The starting design was a helical minibinder of 72 residues, modelled with its first two helices against strands and an adjoining loop of ribosome-recycling factor.

Target sequence: MASWEDRIRQPVEHLADQLRGIRPGAIGPGFVETFVVECQGSRSPIGRIAAITTQAGRIIVAPFDRAMVPAIVKSLADARQNAYALDPARVCVTIPPLSGEQRDEVASHVKALGEKARVAVRSVRQDIRKQLAASGKRSDRVVQELTDGAMAEIDRLVDAKLVEISGDSPPHRSGRKS

Starting design: SSGGPRRRMRRLARPMLQTLRELVQQLRENPDDRDLRALIRQFLRELERLFRENGAEELVREARRIIRQVFQ

The two are predicted to dock like this:
Amino acid sequence: MASWEDRIRQPVEHLADQLRGIRPGAIGPGFVETFVVECQGSRSPIGRIAAITTQAGRIIVAPFDRAMVPAIVKSLADARQNAYALDPARVCVTIPPLSGEQRDEVASHVKALGEKARVAVRSVRQDIRKQLAASGKRSDRVVQELTDGAMAEIDRLVDAKLVEISGDSPPHRSGRKS
Amino acid sequence: SSGGPRRRMRRLARPMLQTLRELVQQLRENPDDRDLRALIRQFLRELERLFRENGAEELVREARRIIRQVFQ
């Protein structure tokens, strides 16, 4: 029982690891919040010295002390981020959007990884059924329930990643659907 | 005496409150800017947390007085 669960879980965990390595190319406010800047001989994450909000395709940083604006801009630019002073009190960090073509390519790759994981689960199911037949045991319901659970988890992982790839967009103001 | 965290916070708060006043002024010039309004709310929330952690409740009241000019 536990051994079957482990063998069925392995393809799912492998998929999760593969998907974790796929980044949508967008940065979020968490990246900026934890980014360490040096100013006046001290090092602090931006989130401890500034208010941070996200706006349409941009991250806005308002340092509590606006004298920090130049240091924050320089530090982010040195880390190859598109950052500039929006005004004397605010830094803008531009989030580059994925093109429609880039999104489609990543989505196709994610779907292909999901299919590979499903093939692996089917292969493990077949192997377990052979072991059960050889030992004279019949437990098809348990094997089916375990593999159905693994298939559902694969679907959830793939769907969540596909949403992450397209769900980084800000809310639409134009009323356009799709 | 050491002066304590409250004295140090009062000194540091001067530029912080100045920045808040500037953001509020920008909102007055663009009252429909929902993004700026959200930023000011976040900024106030973070300042209030910082001031309270350092025992400076009077600075919380000062910050709230500044934003009352545009939110009420």

On binder helix 1, Pro15 and Met16 rested against target Asp65 and Phe64, respectively, and Thr19 hydrogen-bonded to the target Phe64 backbone. Binder Glu22 formed a salt bridge with target Arg66, while binder Gln26 hydrogen-bonded to target Asp87 and Arg90. On binder helix 2, Leu39 covered target Ala51, Thr53, Ala62 and Arg90, and Phe43 covered target Ala51, Ala62, Pro63 and Phe64.

All structures and outcomes were computed predictions, not measurements. Each variant was made from the best binder so far, termed the parent sequence. Residues below belong to the binder unless assigned to the target.

## Variant 1

Pro15→Tyr, Ala38→Tyr and Glu46→Tyr were predicted to render the binder less sticky. The original residues had bordered target Asp65, Thr53 and Phe64, respectively. Bulky rings may have crowded these edges, but the variant could not be placed reliably.

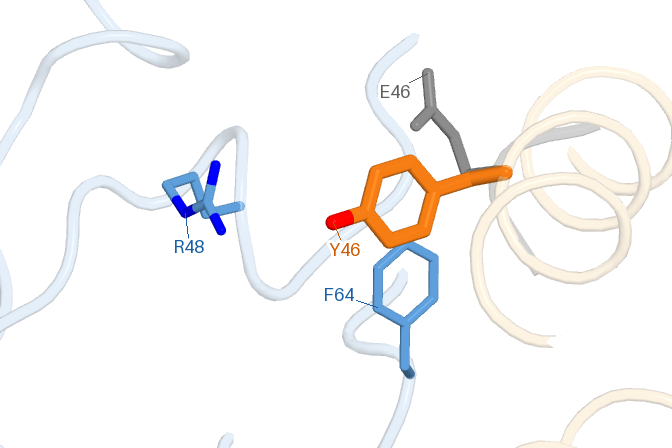
Glu46→Tyr overlaid on the parent pose near target Arg48 and Phe64, with the old side chain gray, the new one orange and target residues blue. In every panel, a dashed line is a polar contact in that particular model; only those that persist from model to model count as bonds in the text.

## Variant 2

The variant with Met16→Pro, Gln42→Ser and Phe43→Lys behaved in the model as a severely compromised binder. No dependable binding mode emerged. Lysine probably suited the nonpolar site of Phe43 poorly, proline could have distorted helix 1, and serine may have fallen short of target Thr53.

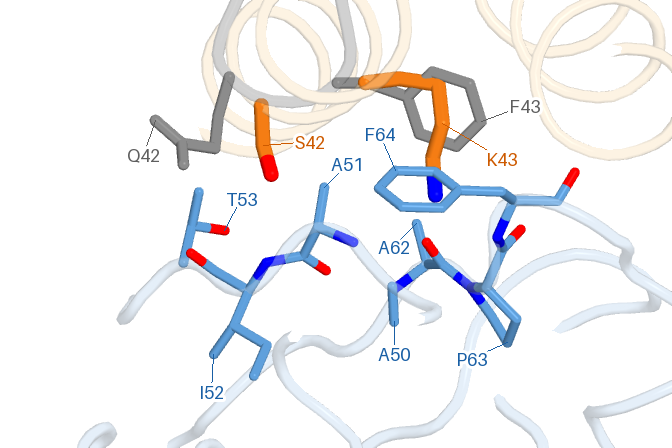
Phe43→Lys and Gln42→Ser overlaid on the parent pose near target Thr53, Ala62 and Phe64.

## Variant 3

For predicted binding, Glu22→Ser with Gln26→Arg was very harmful. The binder's position became uncertain. Serine removed the charge that had paired with target Arg66, and the new arginine may have been repelled by target Arg90.

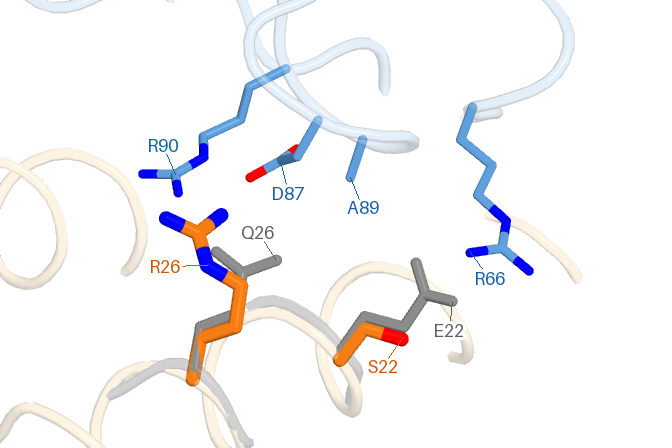
Gln26→Arg and Glu22→Ser overlaid on the parent pose near target Arg66, Asp87 and Arg90.

## Variant 4

Relative to the parent sequence, Leu36→Gln and Leu39→Ser were predicted to disfavor complex formation strongly. Leu36 had only grazed target Arg90, whereas Leu39 had lain across the target's strands. Lost nonpolar coverage was a plausible cause, although no reliable structure confirmed it.

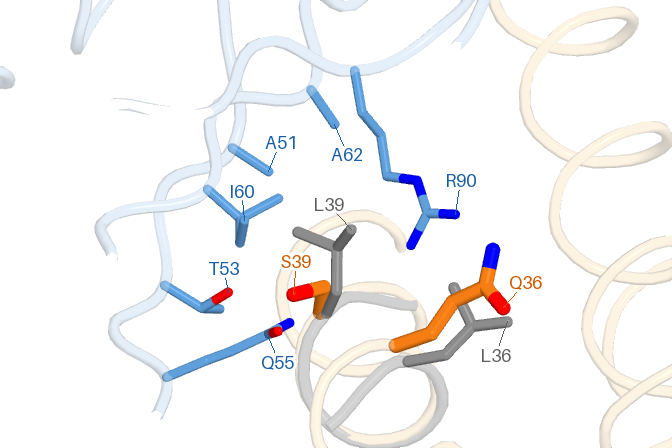
Leu39→Ser and Leu36→Gln overlaid on the parent pose near target Thr53, Ala62 and Arg90.

## Variant 5

Owing to Thr19→Ile and Gln26→Glu, the modelled complex weakened greatly. Its geometry was unresolved. Isoleucine lacked the hydroxyl needed to bond to the target Phe64 backbone, and glutamate may have been repelled by target Asp87.

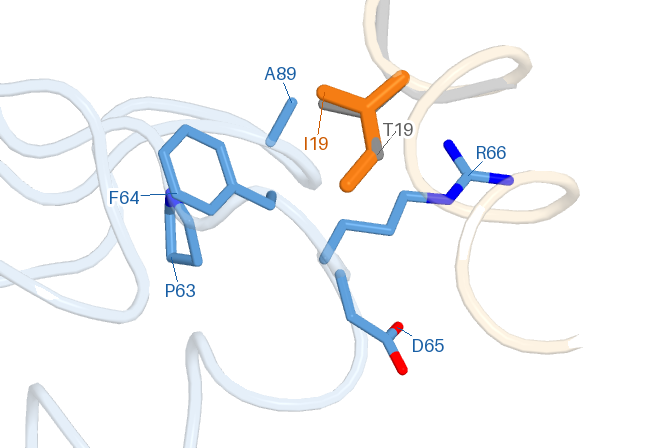
Thr19→Ile overlaid on the parent pose near target Pro63, Phe64 and Arg66.

## Variant 6

Met16→Leu and Phe43→Ile rendered the binder less sticky in the prediction. Both original residues had touched target Phe64. The replacements remained hydrophobic, so their branched shapes may have fitted less well, but their placement was uncertain.

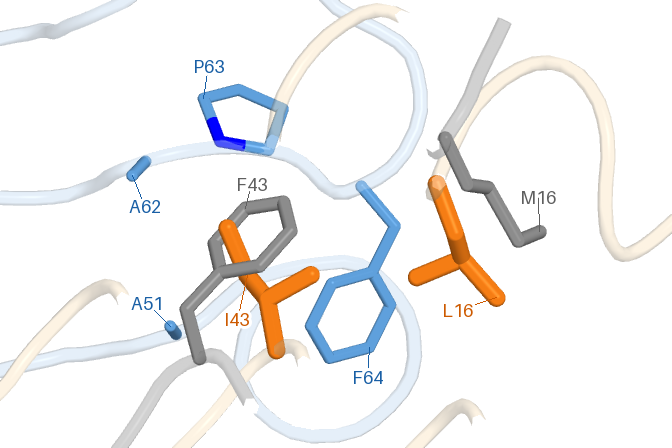
Phe43→Ile and Met16→Leu near target Ala51, Ala62, Pro63 and Phe64.

## Variant 7

The variant with Met16→Leu, Phe43→Glu and Ala63→Val was modelled as a much poorer binder. It found no well-defined position. Burying a carboxylate beside target Ala62 and Phe64 would probably have been costly, while binder Ala63, on helix 3, had made no consistent target contact.

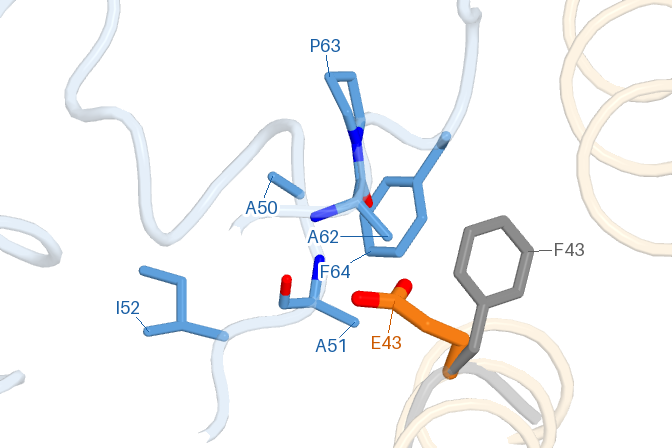
Phe43→Glu overlaid on the parent pose near target Ala51, Ala62 and Phe64.

## Variant 8

For predicted binding, Pro15→Ala with Glu46→Arg was essentially inconsequential. Ala15 still touched target Asp65. Arg46 stayed against target Phe64 and added hydrogen bonds to the backbone of target Gly47 and Arg48. However, Phe43 lost target Ala62 and Leu47 lost target Phe64, perhaps cancelling the gain. The starting design remained the parent sequence.

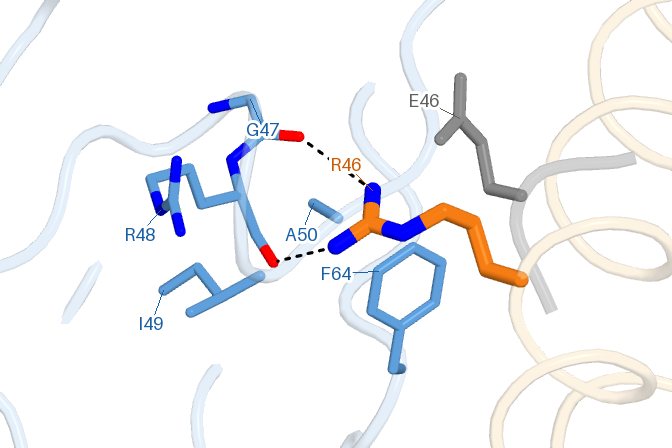
Glu46→Arg near target Gly47, Arg48 and Phe64.

## Variant 9

Relative to the parent sequence, Thr19→Asn and Ala38→Arg were predicted to favor complex formation. Asn19 kept the bond to the target Phe64 backbone and added hydrogen bonds to the target Pro63 backbone and target Arg66, consistent with an amide's ability to both donate and accept. Where Ala38 had skimmed target Thr53, the longer Arg38 bonded to the target Thr54 backbone. Either substitution could have been responsible, and both were carried forward.

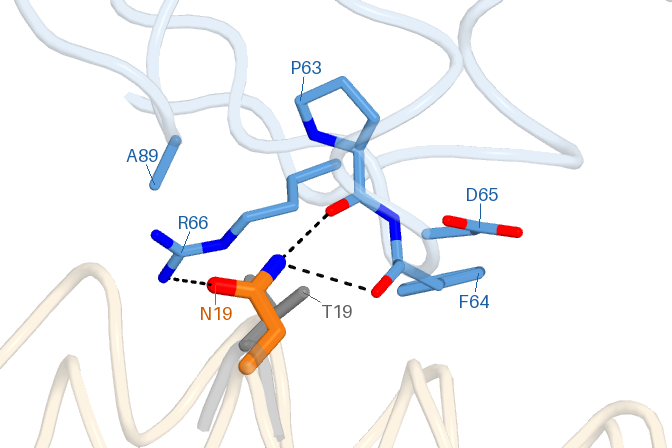
Thr19→Asn near target Pro63, Phe64 and Arg66.

## Variant 10

Owing to Leu39→Met, Phe43→Met and Glu46→Gly, the modelled complex strengthened greatly. Met39 retained target Thr53 and Ala62 and exchanged target Arg90 for target Ala51 and Ile60. Met43 kept target Ala62 and Phe64 but left target Ala51, and Gly46 scarcely reached target Phe64. Flexible methionines may have conformed better to this surface, outweighing the lost hydrogen bond between Gln26 and target Arg90. All three substitutions entered the parent sequence, their separate contributions unknown.

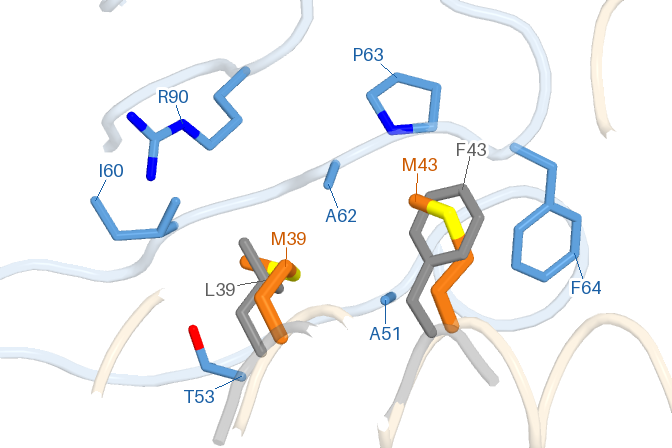
Leu39→Met and Phe43→Met near target Ala51, Ile60, Ala62 and Phe64.

## Variant 11

Met39→Glu and Gly46→Arg were predicted to make the binder far less sticky. It moved to another surface, where Glu39 paired with target Arg122 and Arg125, and Arg46 paired with target Glu115 amid nearby positive charges. The nonpolar site of Met39 presumably accommodated a carboxylate poorly.

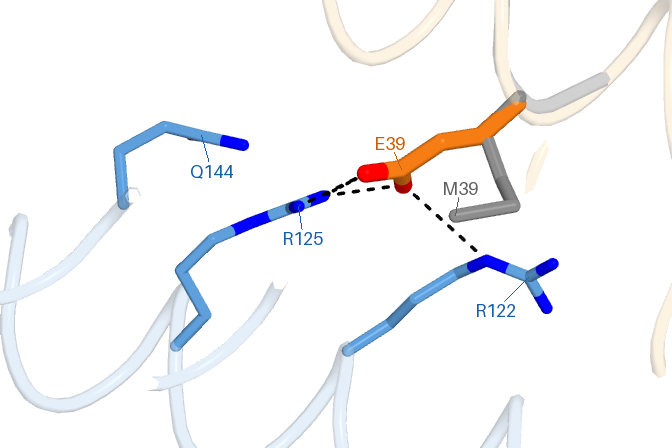
Met39→Glu near target Arg122 and Arg125, with the parent binder overlaid on the new pose.

## Variant 12

The variant with Glu22→Tyr and Leu47→Phe behaved computationally as a severely compromised binder. Tyr22 lay against target Arg66 and Ala89 without the former salt bridge, and Asn19 also lost its hydrogen bond to that arginine. Phe47, like leucine, touched target Phe64. Disruption around target Arg66 probably contributed.

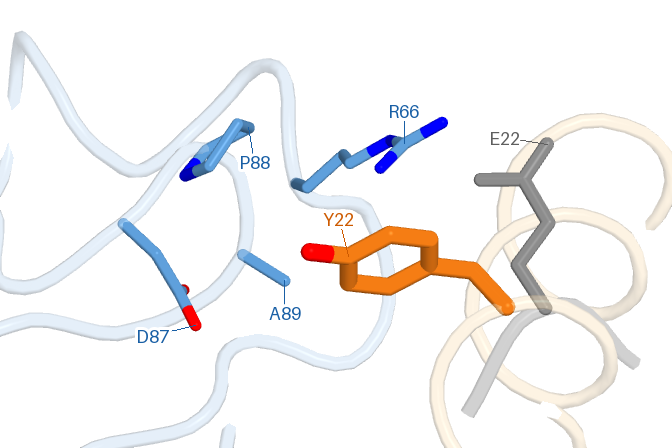
Glu22→Tyr near target Arg66 and Ala89.

## Variant 13

For predicted binding, Leu36→Phe, Leu50→Val and Glu53→Asp together made little difference. Phe36 and Met39 engaged target Arg90, although Met39 left target Ala51 and Ile60. Val50 preserved contact with target Phe64, while the shorter Asp53 lost a salt bridge to target Arg48. Gains and losses may have balanced, and the substitutions were not retained.

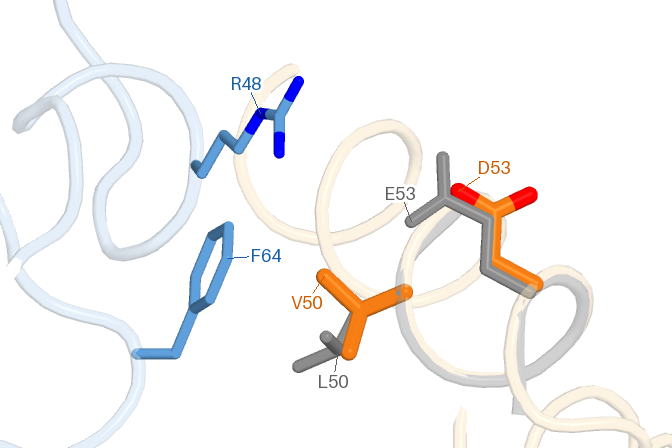
Leu50→Val and Glu53→Asp near target Arg48 and Phe64.

## Variant 14

Relative to the parent sequence, Met39→Glu and Leu59→Tyr were predicted to disfavor complex formation. Glu39 formed a salt bridge with target Arg90, which apparently did not compensate for methionine's packing across target Ala51, Thr53, Ile60 and Ala62. Position 59 made no persistent target contact before or after.

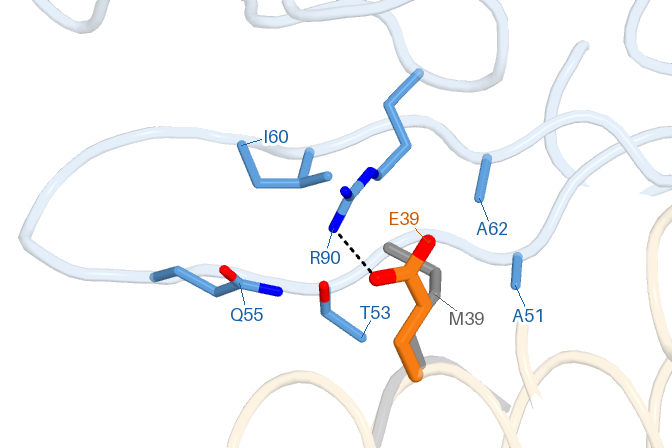
Met39→Glu near target Ala51, Ile60, Ala62 and Arg90.

## Variant 15

Owing to Leu36→Ile, Leu47→Phe and Arg49→Ile, the modelled complex weakened. Position 36 lost its marginal contact with target Arg90, position 47 stayed against target Phe64, and position 49 remained outside the interface. These small differences did not explain the result.

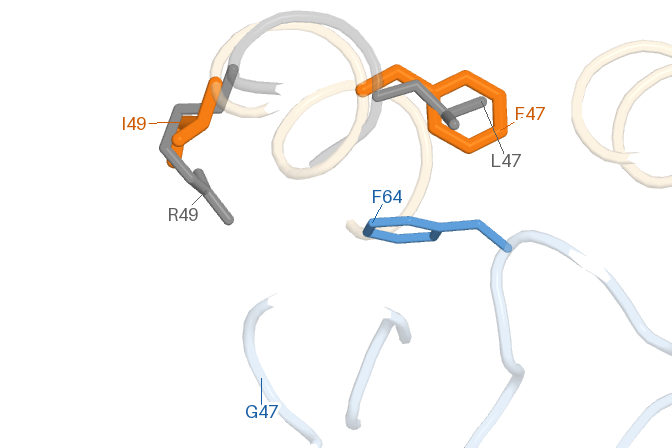
Leu47→Phe and Arg49→Ile with target Gly47 and Phe64.

## Variant 16

Gly46→Asp and Leu50→Met rendered the binder much less sticky in the prediction. Both positions had adjoined target Phe64, where added charge or altered shape may have disturbed packing. The variant's placement was too uncertain to confirm either explanation.

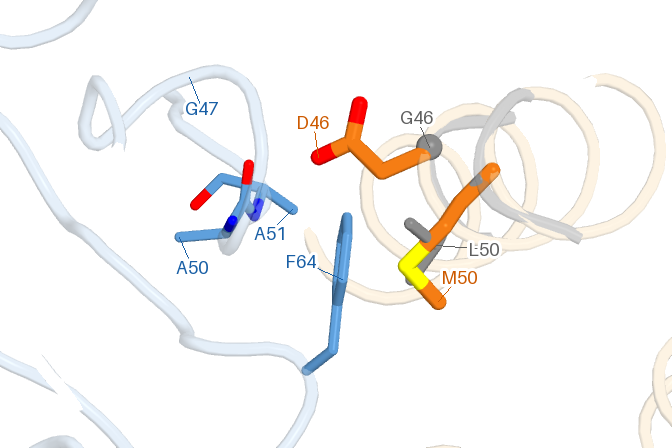
Leu50→Met and Gly46→Asp overlaid on the parent pose near target Gly47, Ala50 and Phe64.

## Variant 17

The variant with Asn19→Leu, Arg38→Asn and Glu53→Ser was modelled as a greatly impaired binder. The binder shifted, bringing Leu19 against target Trp4 and Val142. Positions 38 and 53 disengaged, and Leu50 left target Phe64. The former hydrogen bonds and salt bridge had probably helped hold the helices in register.

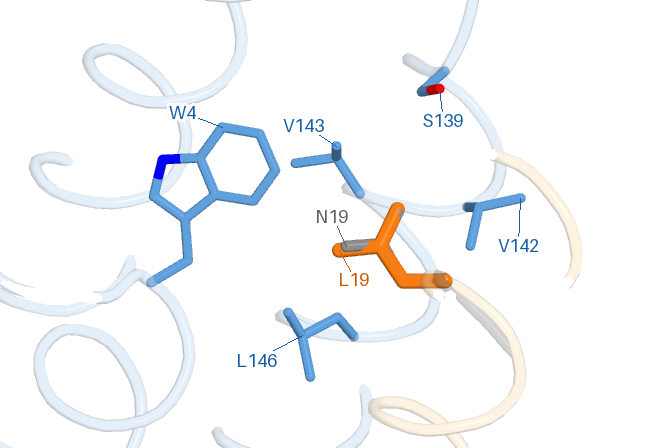
Asn19→Leu near target Trp4 and Val142, with the parent binder overlaid on the new pose.

## Variant 18

For predicted binding, Asn19→Ile, Met39→Glu and Met43→Gln were jointly very harmful. The binder relocated, with Ile19 against target Val119, Glu39 paired with target Arg125, and Gln43 hydrogen-bonded to target Arg122. Removing both polar anchoring and nonpolar coverage likely undermined the original site.

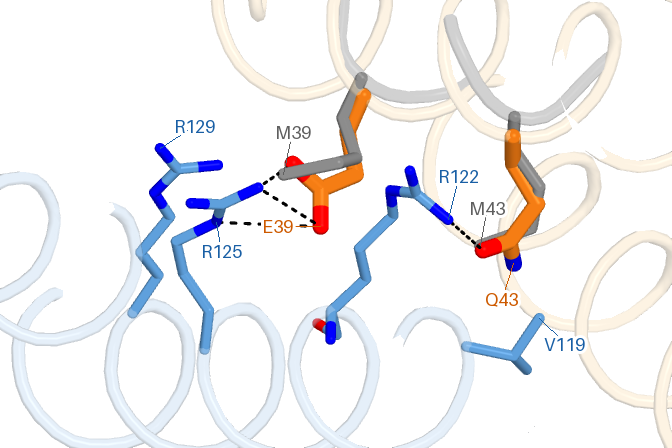
Met39→Glu and Met43→Gln near target Val119, Arg122 and Arg125, with the parent binder overlaid on the new pose.

## Final design and predicted preferences

Variant 10 was the best design overall, with far better predicted binding than the start. It carried Thr19→Asn, Ala38→Arg, Leu39→Met, Phe43→Met and Glu46→Gly.

Final sequence: SSGGPRRRMRRLARPMLQNLRELVQQLRENPDDRDLRRMIRQMLRGLERLFRENGAEELVREARRIIRQVFQ

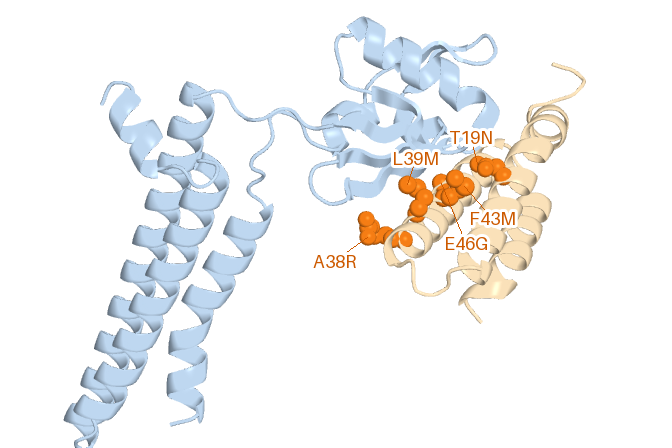
The final complex, with the target pale blue, the binder pale orange and side chains differing from the start as orange spheres.

The predictions favored a nonpolar center, with flexible methionines at binder positions 39 and 43 covering the target's strands and Phe64. Binder Met16, Leu47 and Leu50 surrounded that ring. Glycine at position 46 accompanied the best packing but was never tested alone.

Around this center, they favored polar partners: an amide at position 19 for the target loop backbone, an acid at 22 for target Arg66, and a long hydrogen-bond donor at 38 for the target Thr54 backbone. The salt bridge at position 53 appeared more dispensable.

They disfavored variants with charged or polar residues at 39 or 43, aliphatic residues at 19, phenylalanine at 47, or no acid at 22. Because every variant combined substitutions, each of these preferences remained an inference.